Target, a Pseudomonadota NADPH-dependent FMN reductase: MELLIVYHSRTGGSRAMAGAAAEAARAEAPTVLKTAADAGPEDLLRADGYLFCAPENLAALSGLMKEFFDRCYYPVLGRIEGRPYAQMICAGSDGEGAARQTARIATGWRLREVQPPLIVCTHAQTPEAILAQKTIPETELDRCRELGAAMAAGLSLGVF

Starting design, a 63-residue minibinder: NKEFERMREELRQLLEEISRDYEKAMREAGAKDKRAVELEFQEISRPKRKDVRKLHKAVRAAQ

The predicted pose of the binder on its target:
Amino acid sequence: MELLIVYHSRTGGSRAMAGAAAEAARAEAPTVLKTAADAGPEDLLRADGYLFCAPENLAALSGLMKEFFDRCYYPVLGRIEGRPYAQMICAGSDGEGAARQTARIATGWRLREVQPPLIVCTHAQTPEAILAQKTIPETELDRCRELGAAMAAGLSLGVF
Amino acid sequence: NKEFERMREELRQLLEEISRDYEKAMREAGAKDKRAVELEFQEISRPKRKDVRKLHKAVRAAQ
């Protein structure tokens, strides 16, 4: 059983979150970590479950994470039904818009949302703070590790 | 052996409880209630996810 973690990150937040989840997940199951640009339909078909990690930009998924979904949606449609997923969002103050977009896409793929979305708010509200490199608190990275481990363990133990 | 298999079953049951309860609550929630369910289960499931990591570490050590 393999977990695929796909992430996009511009300012480092989602990269740190996805890295922490992958680190913990690898103790539990084979885990592939790829950027949205590098992941493709073959990665989705090969994996048994997914963890999507992206920033919220302008009340939505970041453009490059959305591009991953756009590029992969129809090539795998009907071929990954029933597979488990969860998501992590790095946001300034909300994250709901990005999380909802992911959930709607995943519903179209008939994926199972097996854990609630993990949204980490950085509270960046000025253009300078929004564009600056992000540091995610260790307490929040621990939440990402916990989610990654739960996803991987659920796959390896045949729960999902 | 038998203790190892029992610990693995306990881990499986814990993980199944976490995901099954969340999926059921989300299926039964109306559209406007889904965010409330997500927030509630984020709090409920976190201690259980911590227990998953601790139990799995114990399972590995018992091998």

The site comprised the target's E113–P117 loop, its helical face from R143 to L157 and its hydrophobic tail at V159 and F160, flanked by A27, E28, E96 and R100. Binder helix 1 lay along the loop and tail, while helix 2 ran from target E96 across the helical face to A27. Every structure and binding outcome described here was computed rather than measured.

The first variant, Q42F, was predicted to weaken binding. On binder helix 2, Q42 had rested against target P116 and hydrogen-bonded to the backbone of P117. Phenylalanine kept the P116 contact and reached target L118, but could not form the hydrogen bond, which probably mattered more than the added packing. The starting design was retained.

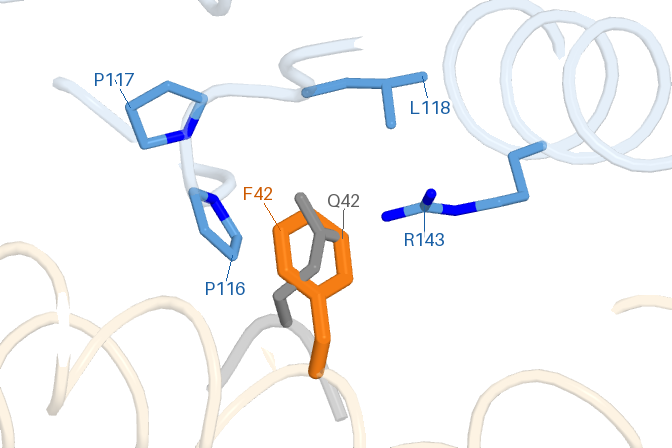
Q42F, with the old side chain in gray, the new one in orange, and target P116, P117, L118 and R143 in blue. Here and below, any dashes link polar atoms that lie close in one sampled model; some don't hold up in repeat predictions, and the text doesn't count them.

R8I, on helix 1, improved predicted binding. Both side chains only grazed target L157, so direct contact did not explain the gain, although isoleucine may suit that nonpolar neighbor better. Elsewhere, binder R49 and R53 gained salt bridges to target E146. This variant became the best design so far.

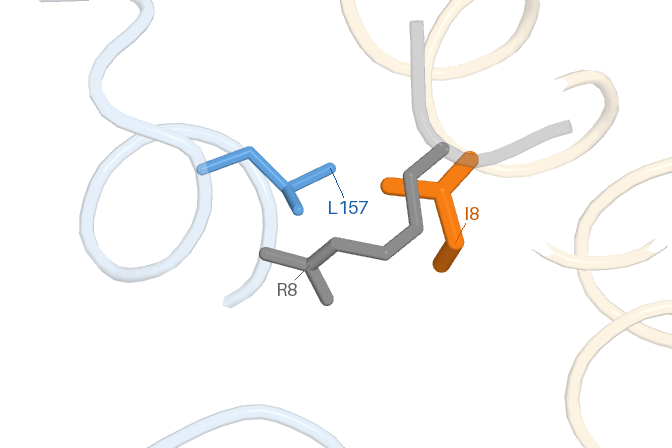
R8I beside target L157.

R12N, made on the R8I background, was predicted to be very damaging. R12 had lain against target L157, and with asparagine the binder could no longer be placed reliably. The shorter side chain presumably lacked the reach to span from helix 1 to the target's tail.

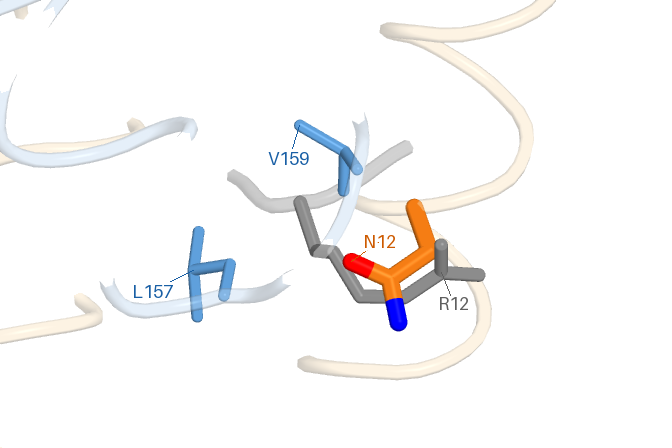
R12N with target L157 and V159.

With M26R, predicted binding was greatly reduced. Either residue at this helix 1 position only brushed target E113, but binder S19 lost contact with target V114 and F160, and binder E23 with V114. Replacing a hydrophobic residue with a charged one may have disturbed how the helix sat.

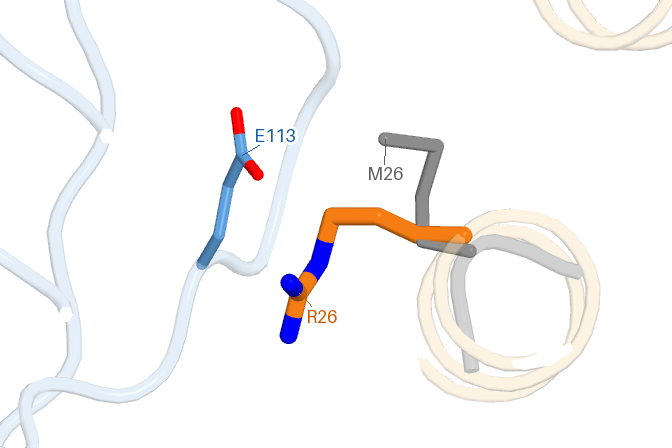
M26R near target E113.

R49F was predicted to weaken binding sharply. On helix 2, R49 had formed a salt bridge with target E146, whereas phenylalanine lay on target A150. The binder shifted, drawing its L11 away from target L157 and its L15 from target A150 and A153. In this design, the ring apparently did not repay those losses.

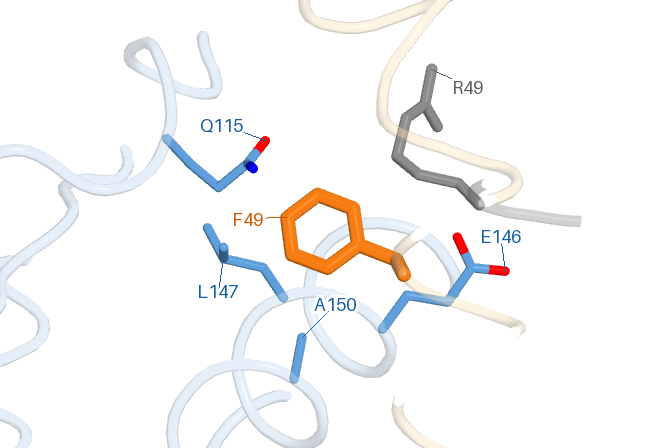
R49F among target Q115, E146, L147 and A150.

E23L strongly reduced predicted binding. The helix 1 glutamate had paired with target R112 and touched V114, and the variant had no dependable binding mode. Leucine cannot complement an arginine's charge, so the missing salt bridge was a likely cause.

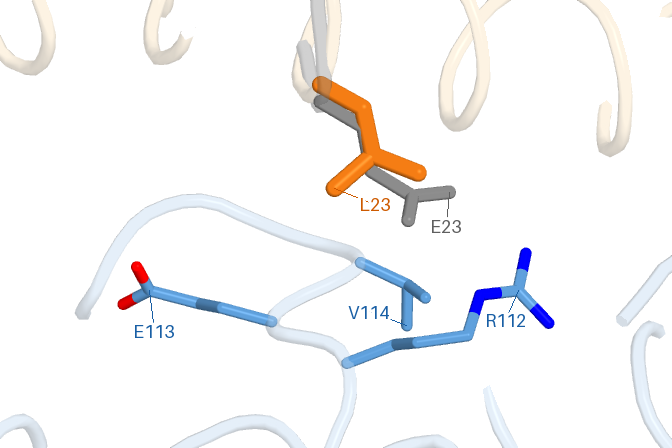
E23L overlaid on the earlier design's pose, with target R112, E113 and V114.

The neighboring mutation Y22L was predicted to be highly damaging. Y22 had hydrogen-bonded to target E113 and covered the loop from E113 to P116. With leucine, the binder's position became uncertain, plausibly because both the broad ring and its hydroxyl were gone.

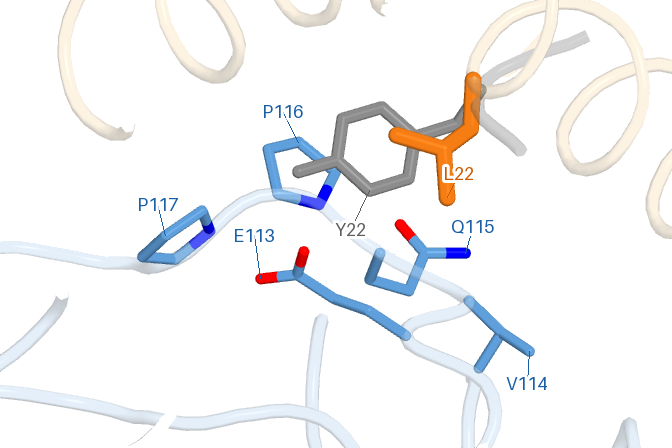
Y22L superposed on the earlier design's pose, along target E113 to P117.

S45Y was predicted to strengthen binding. The small helix 2 serine had made no lasting contact with the target, while tyrosine reached target Q115 and P116, probably covering loop surface that serine could not. The binder settled differently: its I8 now met target L157, its R12 moved from L157 to target V159, and its L11 and L15 left target L157 and A150, respectively. R8I/S45Y became the best design so far.

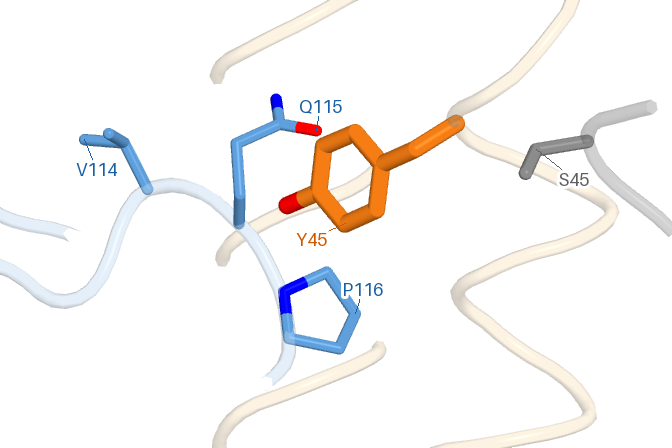
S45Y with target V114, Q115 and P116.

Adding E38W greatly reduced predicted binding. In the new arrangement, E38 on helix 2 had formed a salt bridge with target R100 and leaned on P117. Tryptophan removed the charge and added bulk, either of which could explain why no convincing complex emerged.

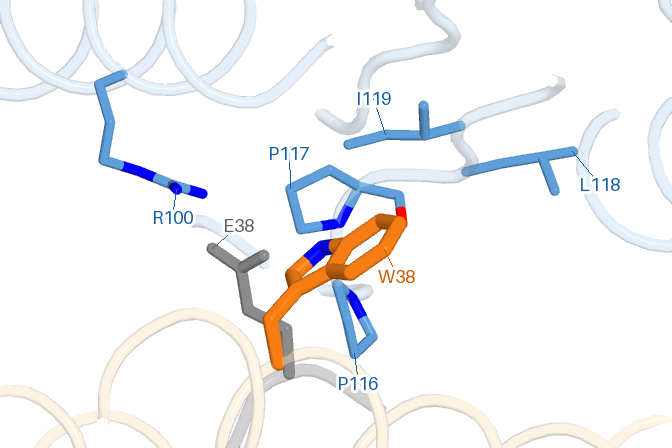
E38W overlaid on the earlier design's pose, with target R100 and P116 to I119.

R53P was predicted to be severely damaging. R53 had paired with target E28 and contacted A149, and the variant could not be placed with confidence. Besides removing the salt bridge, proline probably distorted helix 2, since it lacks the backbone NH needed for helical hydrogen bonding.

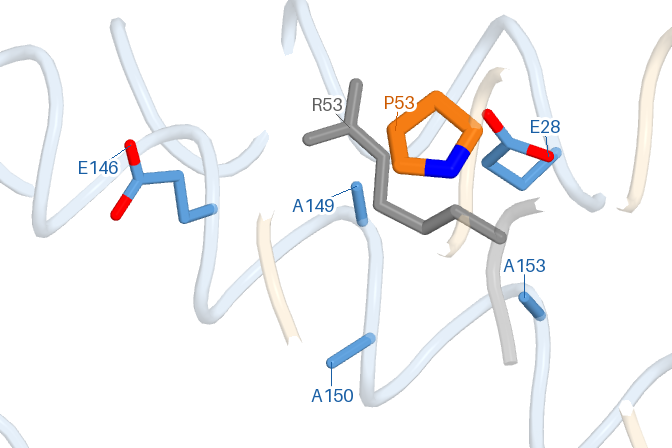
R53P with target E28, E146, A149, A150 and A153.

For I8W, predicted binding was much reduced. Tryptophan contacted target L157 as isoleucine had, but the binder moved. Helix 1 gained contacts, including a salt bridge from E23 to target R112, while binder R49, V52 and R53 lost interactions with target Q115, A153 and E28, respectively. The large ring may have been accommodated at the expense of helix 2.

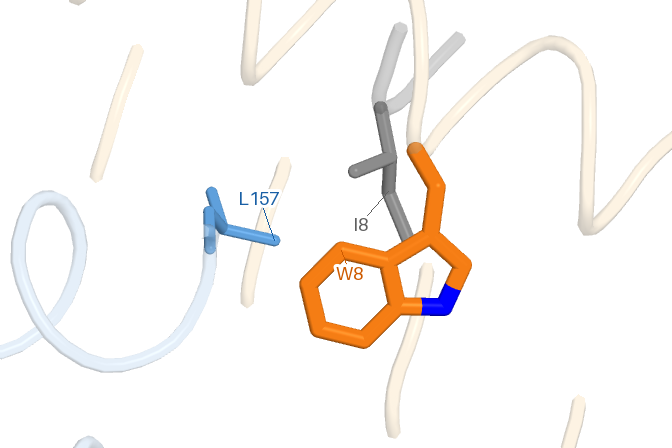
I8W beside target L157, with the previous binder laid onto the new pose.

R35Y was predicted to weaken binding substantially. Early in helix 2, R35 had stretched across target E96 and I119, and the tyrosine variant found no well-defined placement. A flexible, positive side chain probably suited this mixed acidic and hydrophobic patch better than a rigid ring.

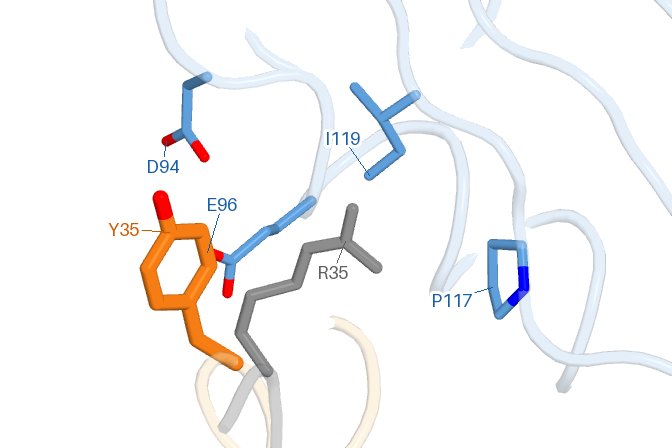
R35Y superposed on the earlier design's pose, with target D94, E96, P117 and I119.

R12E brought a large reduction in predicted binding. R12 had donated a hydrogen bond to the backbone of target G158 and lain along V159. Glutamate cannot donate that bond, and the modelled complex was unreliable. Together with R12N, this suggested a need for arginine's length, and perhaps its positive charge.

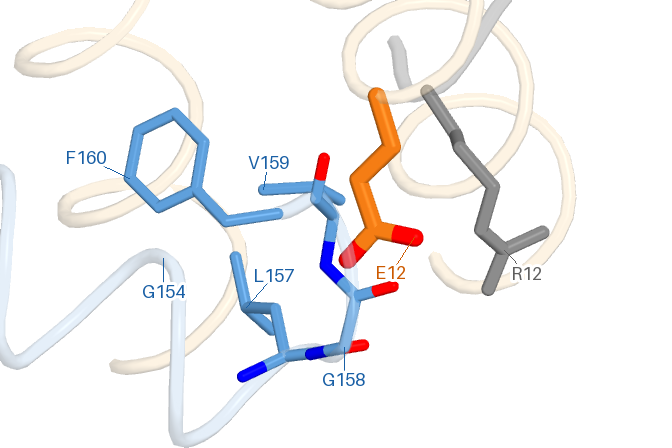
R12E overlaid on the earlier design's pose, with target G154 and L157 to F160.

L55Y, late in helix 2, was predicted to be very damaging. L55 had made a hydrophobic contact with target L157, and tyrosine left the binding mode unresolved. Its larger ring and polar tip may have fitted poorly where the two leucines had met.

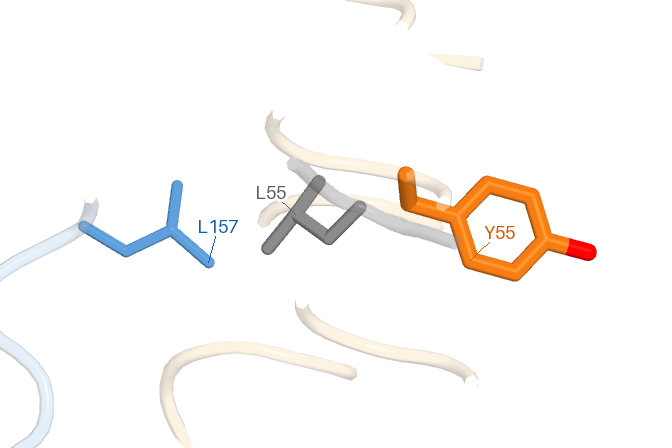
L55Y on the earlier design's pose, beside target L157.

With L14E, predicted binding was sharply reduced. L14 had no consistent contact with the target, so interface contacts did not explain why the variant lacked a reliable placement. One possibility was that this helix 1 leucine supported the binder's own fold.

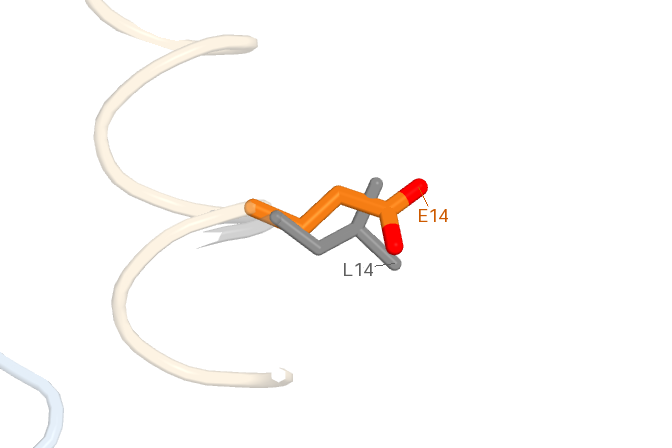
L14E on the earlier design's pose, with no target residue near enough to be drawn.

R60W was predicted to weaken binding greatly. At the end of helix 2, R60 had hydrogen-bonded to the backbone of target A27, which tryptophan only skimmed. Helix 1 gained some packing, but binder R49, V52 and R53 lost the same interactions as with I8W. The arginine may have helped hold helix 2 in place.

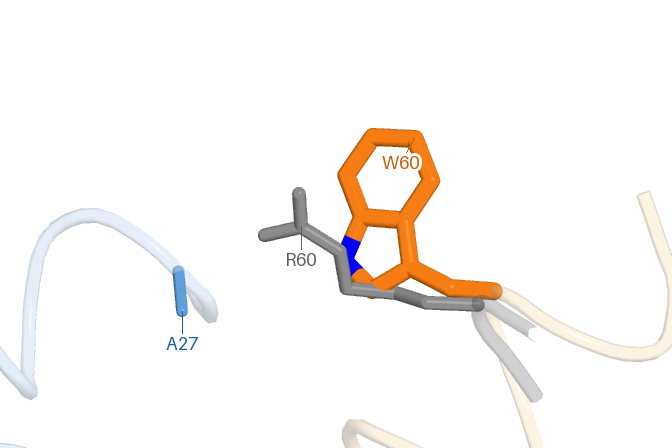
R60W near target A27, with the previous binder laid onto the new pose.

R49F, this time made on R8I/S45Y, was predicted to be advantageous. Here R49 had hydrogen-bonded to target Q115 and touched A150, with no salt bridge to E146 to lose. Phenylalanine gave up the hydrogen bond but nestled among target V114, Q115, A150 and F160, a largely nonpolar setting. Binder R53 also reached target A150, while binder Y22 lost its packing against target E113. Only S45Y distinguished this variant from the earlier R49F variant, so the shift that came with Y45 probably positioned the ring to fit. The mutation was kept.

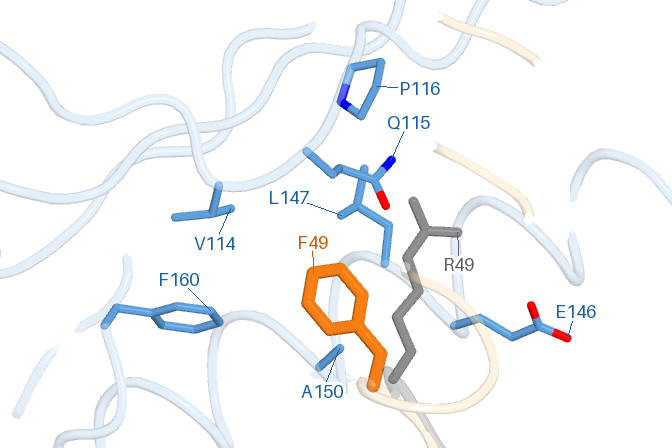
R49F among target V114, Q115, P116, E146, L147, A150 and F160.

The best design overall was R8I/S45Y/R49F, with predicted binding greatly improved over the start and a confidently modelled interface: NKEFERMIEELRQLLEEISRDYEKAMREAGAKDKRAVELEFQEIYRPKFKDVRKLHKAVRAAQ

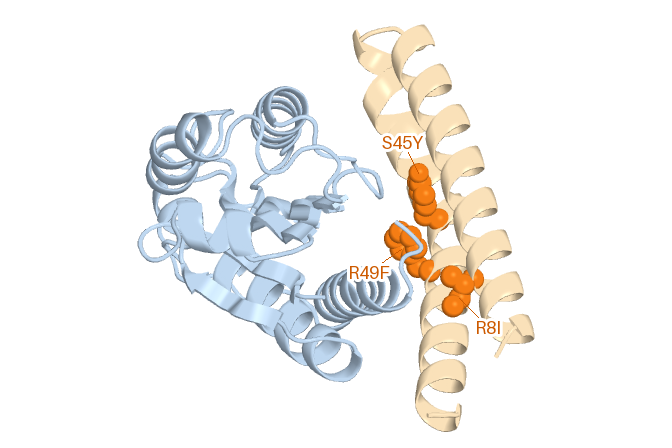
The final complex, with the target in pale blue, the binder in pale orange and the side chains changed by R8I/S45Y/R49F as orange spheres.

Against this target, the predictions favored an aromatic center, with binder Y22 and Y45 on the target loop around P116 and binder F49 between that loop and target A150 and F160. F49 was favored only with Y45 present. Beside target L157, they preferred medium-sized aliphatic side chains, binder I8 and L55, to larger aromatics.

Around that center, the predictions favored long polar side chains: binder R12 at the target's tail, R35 by target E96, E38 paired with target R100, R53 paired with target E28, and Q42 and R60 hydrogen-bonded to the target backbone. They argued against shortening binder R12, trading the polar residues at 35, 38, 42 or 60 for rings, placing leucine at 22 or 23, introducing charge at 14 or 26, and putting proline within helix 2.